Antibody recognition of a bacterial phosphate ABC transporter substrate-binding protein

The surface covered by this antibody Fv joins two distant stretches of a bacterial phosphate ABC transporter substrate-binding protein. One is a polar loop running into a short acidic helix, and the other is a helix and strand near the C-terminus. All structures and binding outcomes here come from computational prediction, and none has been measured.

Target sequence: MLKYSIWLIVLLSGTAWAEKLTSTEPANLILVANINDTIAPDELDVQAIIRGDQGNWSNGDPILLVLPGREAEIYEQVSRGAFGESGMMMQKRWLKLVFSGRGNPPRYADSEKEMIDFVLNTPGSAAVIRAQHHQDLTQLLVKAI

Starting design: VH: QVQLVQSGAELKKPGSSVKVSCKASGYDITDHAINWVKQAPGQGLEWIGRISGDSGITHYNQDFKDKATLTVDKSTNTAYMELSSLRSEDTAVYYCARGKRYRAADWGQGTLVTVSS VL: DIQMTQSPSTLSASVGDRVTITCKASENILFKLSWYQQKPGKAPKLLIYGVTTLQTGVPSRFSGSGSGTDFTLTISSLQPDDFATYYCGQNLSTPWTFGQGTKVEVK

Co-folded model of the target and the binder:
């Protein structure tokens, strides 16, 4: 499933600023995590994870969070749907936490694909993405939001 | 090669209890969860619960919360399921299965528990 | 709890036949769907997980498809070793739940 024609149209038509205005339509969101199956989905508090209230998995390992950056299509969908506030407020909270000396700052990704790739390749990592059927996600913890 | 070997068949009276063992070899039991599944005679599969091999944290099917108790002994690489207050409806084959990234990848051979008056 | 419904309950087939078994979930289970094969007196054996991924050692004549709530197991050319009972199961949420089973028997 290639979406390149949509992207080319956006780039050629000069609607790039419209692409930067990420969708605010509600999305079915899931948490995905590259963690051992000894941690059950039922144990997870997704909002605590994405807001930085929880910095470690129950086994003590640090949570390596990847969030959508301002250029990602799902930026506002994830911030409003999982974090509970606008993307700007999500970034502001994390900036404040980091300046306060909070460990394990999130990584920001420019696309949902980049977020998925990071989680697949990084043990201990987590992201909130749109619900999807994808072969690569069969090895990850999945929790519906 | 991963293998789960369960204890032998049990014939029990109503009101008694039974403890079924599931010895793992070919992997460290602390690396994965162990799931337990019931199969009554001629019936399908019913998930009882799971136990995390590292932490001992359990999750139970609500139907089995007051029936089954799951434990793990890391030193012998063995998981256990104890069934209490046995009744005739508890007559079944009980399986342990290794979780692996949220699937039941490897299964023990099963333990028949027969409850008869 | 997520309910899993298989059809048919029993299927009569001959060696060489294409066999199709369906499984329906009461709600979206995403890609957390597994298929198991069980022969009399034996433990279930994982065939497919994540809807489409064959477990190591499973012959390529087995395939899975579907999404959301509707899933299919296909055996492209039935072999003598394939007469068994097949179960689907969801691994998205606890309790894990299974279909009622489909017995594939000789015609």
């Amino acid at each position: 499933m290639l979406k390149y024609s949509i992207w080319l149209i956006v780039l050629l038509s000069g609607t790039a600023w419209a692409e930067k205005l990420t969708s605010t339509e509600p999305a079915n969101l899931i948490l995905v995590a590259n963690i051992n199956d000894t941690i059950a989905p039922d144990e997870l508090d997704v909002q605590a994870i994405i807001r930085g209230d929880q910095g470690n998995w129950s086994n003590g390992d640090p949570i390596l969070l990847v969030l959508p950056g301002r250029e990602a299509e799902i930026y506002e969908q994830v911030s409003r749907g999982a974090f509970g506030e606008s993307g700007m407020m999500m970034q502001k909270r994390w900036l404040k936490l980091v300046f306060s000396g909070r460990g394990n700052p999130p990584r920001y990704a420019d696309s949902e694909k980049e977020m998925i790739d990071f989680v697949l390749n990084t043990p201990g990592s987590a992201a909130v993405i749109r619900a999807q059927h994808h072969q690569d996600l069969t090895q990850l913890l999945v929790k519906a939001i | 090669q991963v293998q789960l070997v369960q204890s032998g068949a049990e014939l029990k009276k109503p009101g008694s209890s039974v403890k079924v063992s599931c010895k793992a070899s070919g992997y460290d039991i602390t690396d994965h969860a162990i799931n337990w599944v019931k199969q009554a005679p001629g019936q399908g599969l019913e998930w009882i619960g799971r136990i995390s091999g590292d932490s001992g944290i359990t999750h139970y099917n609500q139907d089995f919360k007051d029936k089954a108790t799951l434990t793990v002994d890391k030193s012998t690489n063995t998981a256990y399921m104890e069934l209490s207050s046995l009744r005739s409806e508890d007559t079944a084959v009980y399986y342990c299965a290794r979780g692996k990234r949220y699937r039941a990848a490897d299964w023990g051979q099963g333990t028949l528990v027969t409850v008869s008056s | 709890d997520i309910q899993m419904t298989q059809s048919p309950s029993t299927l009569s087939a001959s060696v060489g036949d294409r066999v199709t078994i369906t499984c329906k979930a009461s709600e979206n289970i995403l890609f957390k769907l597994s298929w198991y094969q069980q022969k009399p007196g034996k433990a279930p054996k994982l065939l497919i997980y994540g809807v489409t991924t064959l477990q190591t050692g499973v012959p390529s004549r087995f395939s899975g498809s579907g999404s959301g709530t509707d899933f299919t197991l296909t055996i492209s050319s039935l072999q003598p070793d394939d007469f068994a009972t097949y179960y689907c199961g969801q691994n998205l949420s606890t309790p894990w739940t299974f279909g009622q089973g489909t017995k594939v028997e000789v015609k």

Numbering is sequential along each chain and follows no antibody scheme. Initially, the heavy chain holds the target's N36–E43 segment, the light chain mainly covers its H133–V142 segment, and CDR-H3 bridges the two. Each trial mutates the running best, which begins as the starting design.

The first trial combines heavy-chain H32M and light-chain L30H, which are expected to weaken the complex greatly. Originally, the CDR-H1 histidine hydrogen-bonds to target D37, and the CDR-L1 leucine backbone to target H133. The variant has no reliable pose, so its contacts are unknown, although methionine cannot replace histidine as a hydrogen-bond donor.

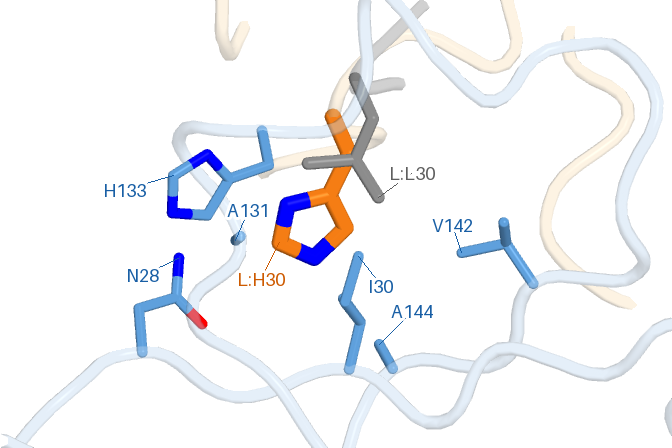
Light-chain L30H near target I30, A131 and H133, with the old side chain gray, the new one orange and target residues blue. The close-ups each come from a single predicted structure, whose polar contacts are dashed; the discussion ignores those that don't recur across predictions.

With heavy-chain S52N and light-chain T53I, predicted binding weakens sharply. The CDR-H2 serine lies against target T38 and bonds to its backbone, while the CDR-L2 threonine bonds to target Q135. Again the complex cannot be placed confidently. Asparagine may crowd the serine's site, and isoleucine lacks threonine's hydroxyl.

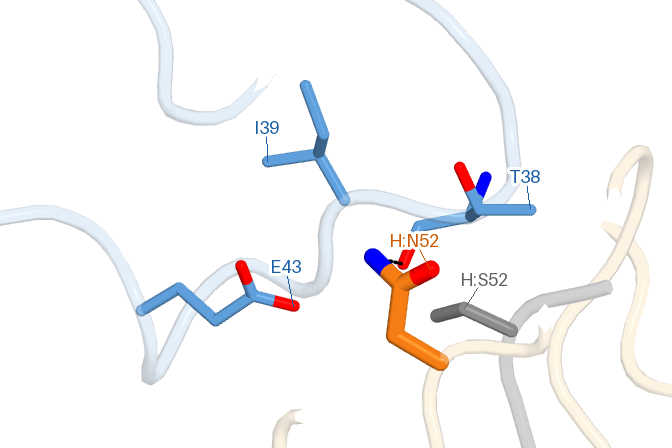
Heavy-chain S52N near target T38, I39 and E43.

The variant carrying heavy-chain K100F and light-chain V51I is predicted to bind better than the running best. In CDR-H3, phenylalanine only grazes target D37, as lysine did. In CDR-L2, isoleucine rests against target H133, where valine had no stable contact. Heavy-chain R50 and R101 gain hydrogen bonds to the target loop, though R101 loses two others. The added packing may help, but the contributions cannot be separated. Both mutations are carried forward.

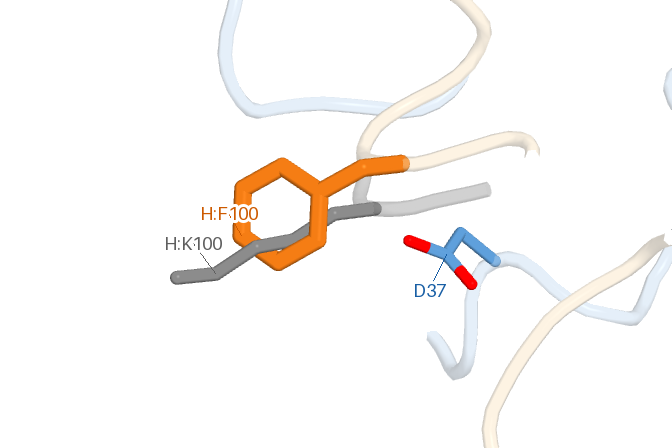
Heavy-chain K100F beside target D37.

For predicted binding, heavy-chain D31L with light-chain L30M is detrimental. Both original residues are peripheral in the running best. The new CDR-H1 leucine makes a backbone hydrogen bond to target N36, and methionine reaches target I30. These gains do not explain the decline.

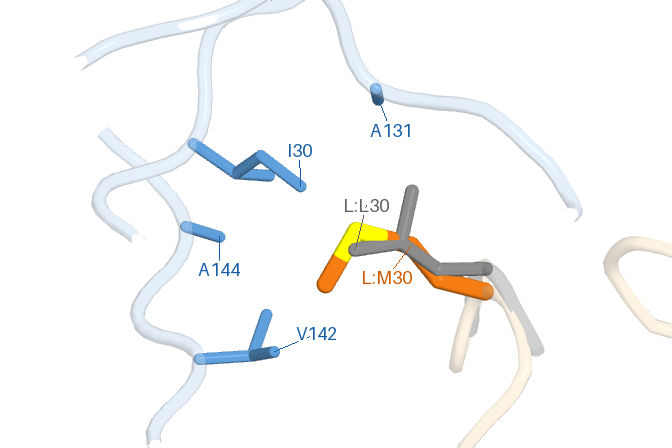
Light-chain L30M near target I30, A131 and V142.

Heavy-chain D31S and F100S are expected to weaken the complex substantially. Position 31 remains marginal, and S100 gains a backbone hydrogen bond to target D37. However, heavy-chain H32 loses its bond to that aspartate, and heavy-chain Y102 no longer packs against it. Removing the phenyl ring may alter how CDR-H3 presents its neighbours.

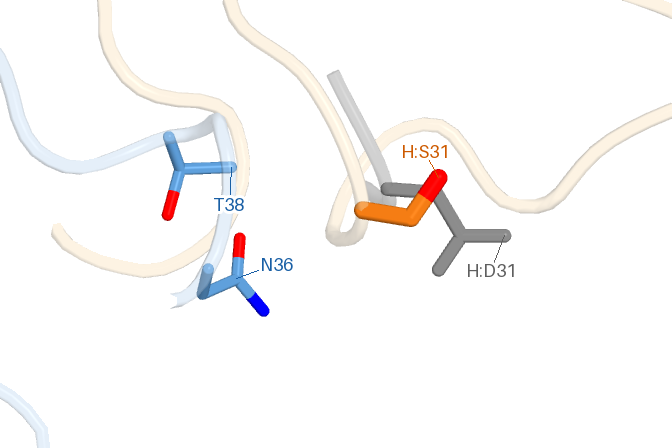
Heavy-chain D31S beside target N36 and T38.

With light-chain I51V and L92Y, modelled binding weakens. The restored valine still meets target H133, so that contact does not require isoleucine. In CDR-L3, where leucine brushed target V142, tyrosine bonds to the backbone of target A144. The contacts leave the loss unexplained.

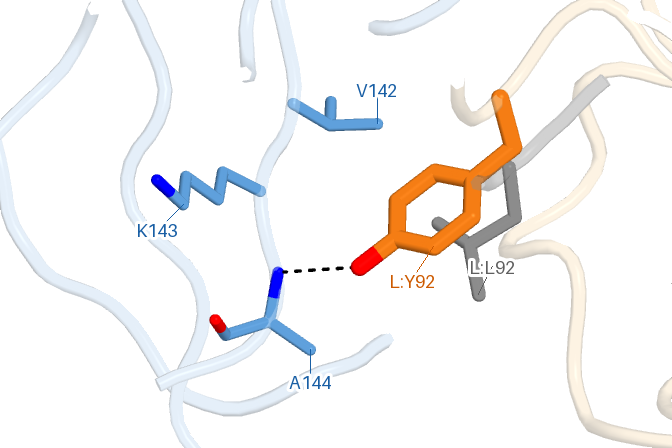
Light-chain L92Y near target V142, K143 and A144.

The light-chain T52I and L92R variant is predicted to be a poorer binder than the running best. Isoleucine skims target Q135, where threonine had no lasting contact, and arginine only brushes target P41 and V142. A charged group may suit this nonpolar patch poorly, though both tyrosine and arginine could simply be too large.

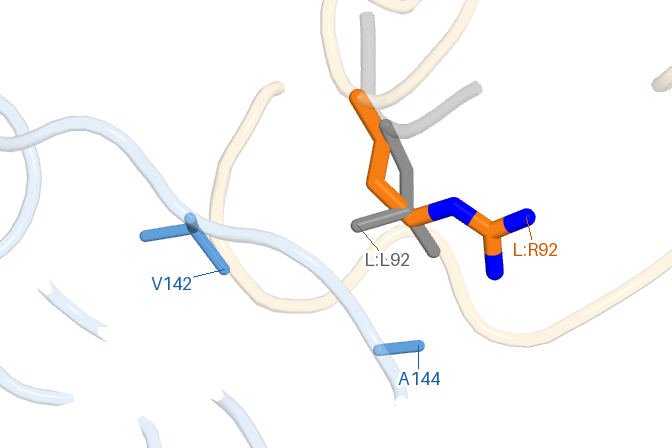
Light-chain L92R near target V142 and A144.

As far as predicted binding goes, heavy-chain G99T with light-chain L30I is beneficial. Threonine packs against target D37, which the CDR-H3 glycine scarcely reached, and isoleucine turns leucine's glancing contacts with target I30 and A131 into closer packing. Light-chain T52 also settles against target H133. Both new side chains are β-branched and may fill small gaps while restricting loop motion. The pair joins the running best.

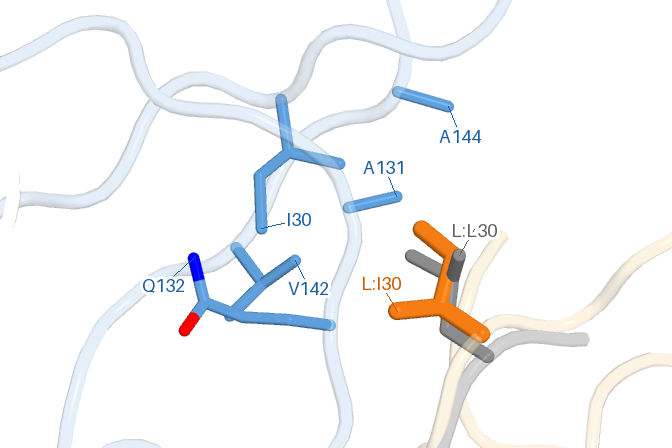
Light-chain L30I near target I30, A131 and V142.

Heavy-chain D31N and Y102H are expected to leave the complex about as strong as before. Position 31 stays peripheral. The CDR-H3 tyrosine bonds to the backbone of target N36 and I39 and lies against target D37, P41, L140 and L141. Histidine keeps both leucine contacts and bonds instead to the backbone of target I35 and L141, suggesting that another polar ring can serve here. Neither mutation is retained.

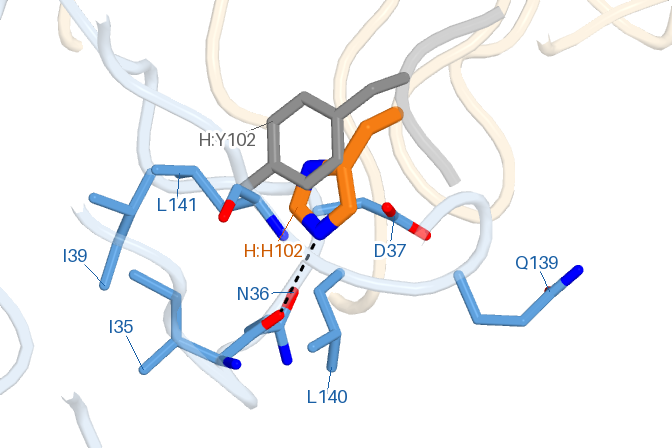
Heavy-chain Y102H among target I35, N36, I39, L140 and L141.

With light-chain K32Y and I51Q, predicted binding falls steeply. The CDR-L1 lysine lay loosely beside target T138, L140 and V142, and the isoleucine against target H133. No dependable pose emerges, so crowding by tyrosine and loss of nonpolar packing remain conjectures.

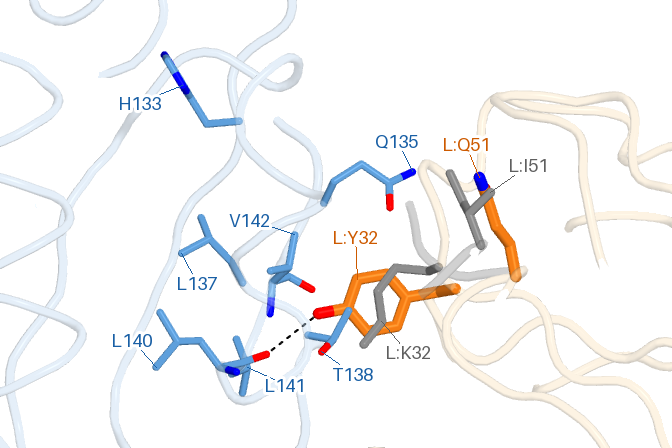
Light-chain K32Y and I51Q near target H133, T138, L140 and V142.

The variant with heavy-chain R50G and light-chain T52N is modelled as a weaker binder than the running best. The CDR-H2 arginine bonds to the backbone of target D37 and T38 and covers target A40, whereas glycine makes no stable contact. Asparagine also loosens the contact with target H133. Losing an arginine that can donate to exposed carbonyls is a plausible cause.

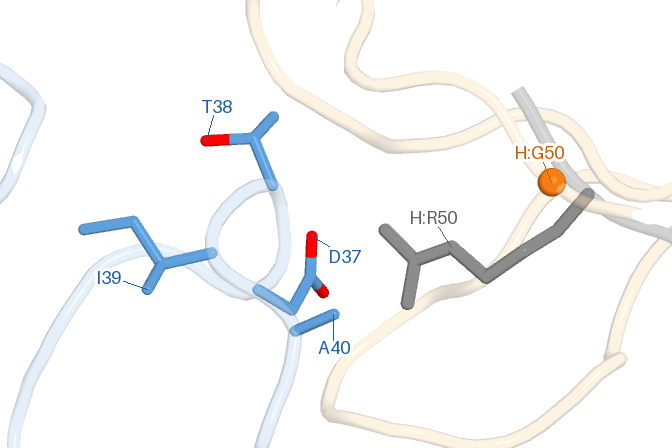
Heavy-chain R50G beside target D37, T38 and A40.

For computed binding, heavy-chain H32K with light-chain T53K is unfavorable. The heavy-chain lysine replaces a hydrogen bond to target D37 with a salt bridge. The light-chain lysine trades a bond to target Q135 for a salt bridge with target D136, and light-chain F31 loses its packing against target H133. The charge pairs may not repay the cost of desolvating and ordering two flexible side chains.

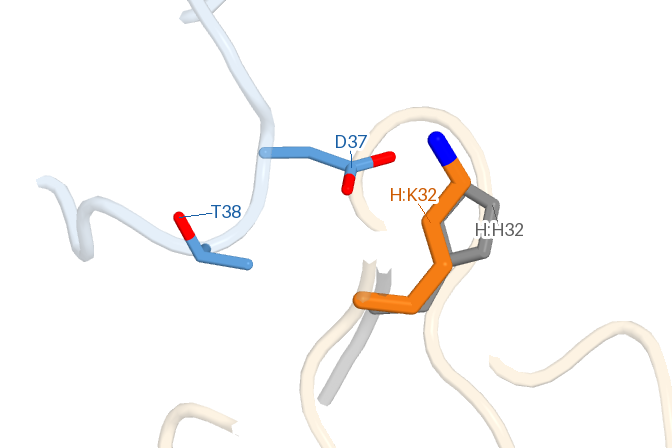
Heavy-chain H32K beside target D37 and T38.

Heavy-chain R101K and light-chain N91D are expected to strengthen the complex. Lysine keeps arginine's backbone bond to target D37 and its packing against target Q139, but loses the hydrogen bond to Q139. Position 91 in CDR-L3 has no persistent target contact in either form. The contacts do not account for the gain. Both mutations are kept.

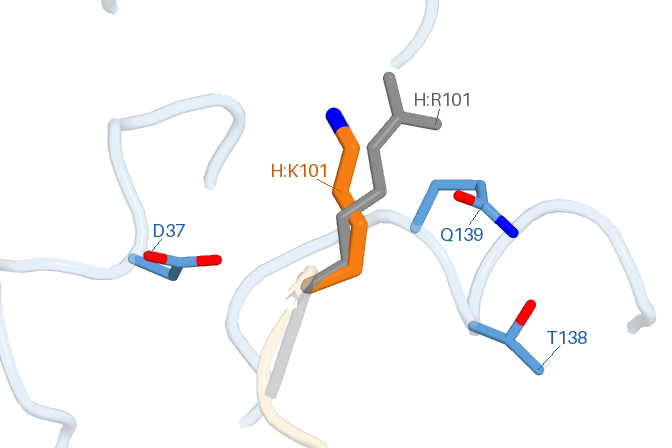
Heavy-chain R101K near target D37, T138 and Q139.

With light-chain Y49R and T53P, predicted binding declines. The framework tyrosine rests on target T138, which arginine hardly reaches. Proline packs against target Q135, by now only grazed by threonine, but light-chain I30 and T52 lose their packing against target I30 and H133, respectively. The missing ring or an altered CDR-L2 backbone could be responsible.

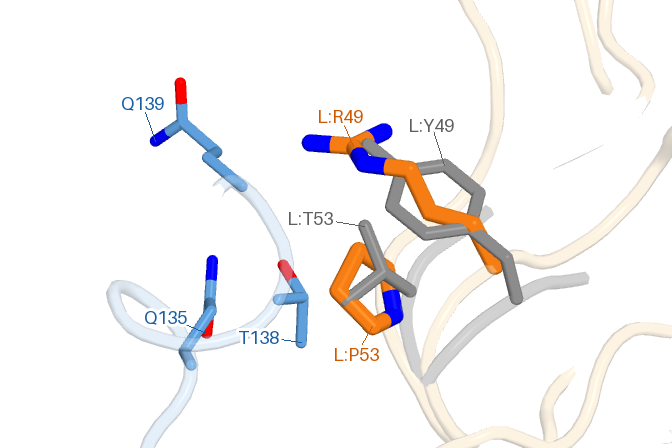
Light-chain Y49R and T53P near target Q135, T138 and Q139.

The heavy-chain F100Q and Y102I variant is predicted to bind far worse than the running best. Position 100 still only grazes target D37. Isoleucine loses tyrosine's two hydrogen bonds and its contacts with target L140 and L141, and heavy-chain T99 loses its packing on the aspartate. Hydrophobicity alone appears insufficient at position 102, though the glutamine may share responsibility.

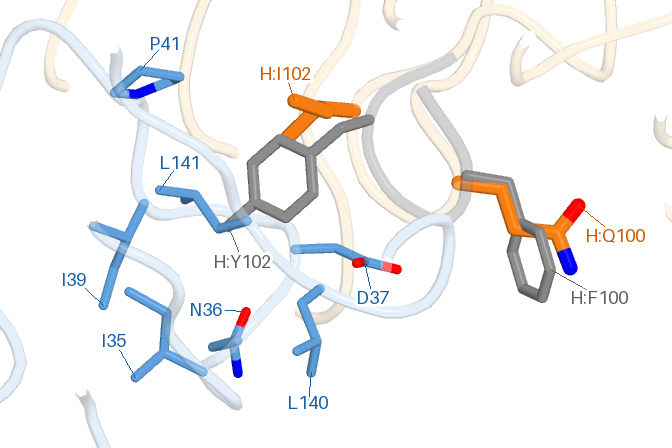
Heavy-chain F100Q and Y102I near target N36, D37, I39 and L141.

In terms of predicted binding, heavy-chain T99K with Y102A is strongly detrimental. Lysine barely reaches target D37, against which threonine packed, and alanine replaces tyrosine's whole network with packing on target T138. This again suggests that a polar ring is needed to span the two target segments.

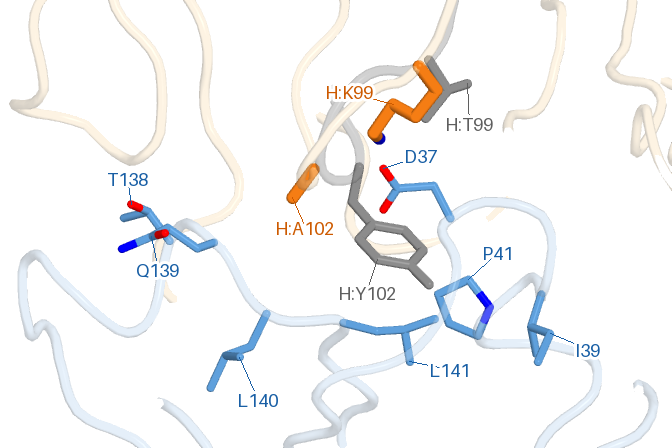
Heavy-chain T99K and Y102A near target D37, P41, T138 and L141.

Heavy-chain H32Q and light-chain L92I are expected to weaken the complex. Glutamine preserves neither histidine's hydrogen bond nor its packing with target D37, and heavy-chain T99 also loses its packing there. Isoleucine sits closer to target V142 than leucine did, apparently without compensating.

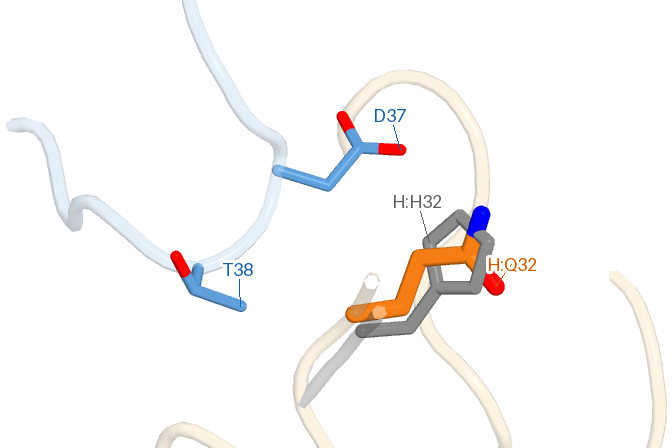
Heavy-chain H32Q beside target D37 and T38.

The best design overall carries heavy-chain G99T, K100F and R101K with light-chain L30I, V51I and N91D. It has a confidently modelled interface and is predicted to bind far better than the starting design.

Final design: VH: QVQLVQSGAELKKPGSSVKVSCKASGYDITDHAINWVKQAPGQGLEWIGRISGDSGITHYNQDFKDKATLTVDKSTNTAYMELSSLRSEDTAVYYCARTFKYRAADWGQGTLVTVSS VL: DIQMTQSPSTLSASVGDRVTITCKASENIIFKLSWYQQKPGKAPKLLIYGITTLQTGVPSRFSGSGSGTDFTLTISSLQPDDFATYYCGQDLSTPWTFGQGTKVEVK

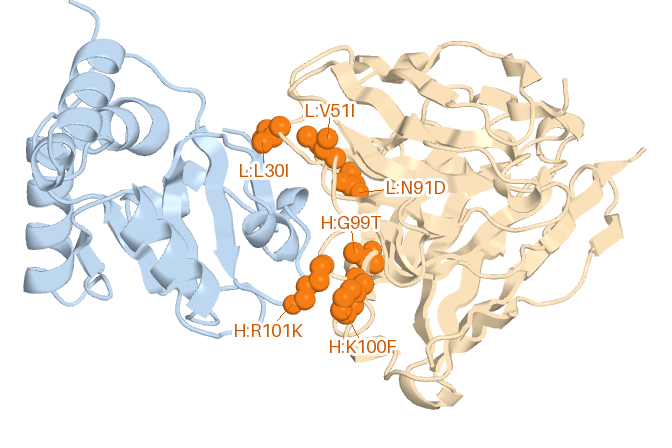
The final complex, with the target pale blue, the binder pale orange and side chains that differ from the start as orange spheres.

The predictions favor a close, hydrogen-bonded fit around target D37 and T38. On the heavy chain, this means histidine at 32, arginine at 50, small polar residues at 52 and 54, and compact threonine at 99. Position 102 appears to need a hydrogen-bonding ring, tyrosine or histidine, that reaches both the target backbone and target L140 and L141. Phenylalanine at 100 and lysine at 101 accompany predicted gains, although neither is tested alone.

On the light chain, the models favor isoleucine at 30 against target I30, isoleucine at 51 against target H133, and aromatic F31 and Y49 over the target helix around T138, with T94 bonding to target D42. They argue against removing the heavy-chain rings at 32, 100 or 102, replacing light-chain T53 or L92, and adding lysines merely to pair with target aspartates. Because every trial changes two residues, these preferences remain inferences, and an additional contact often comes without any predicted gain in binding.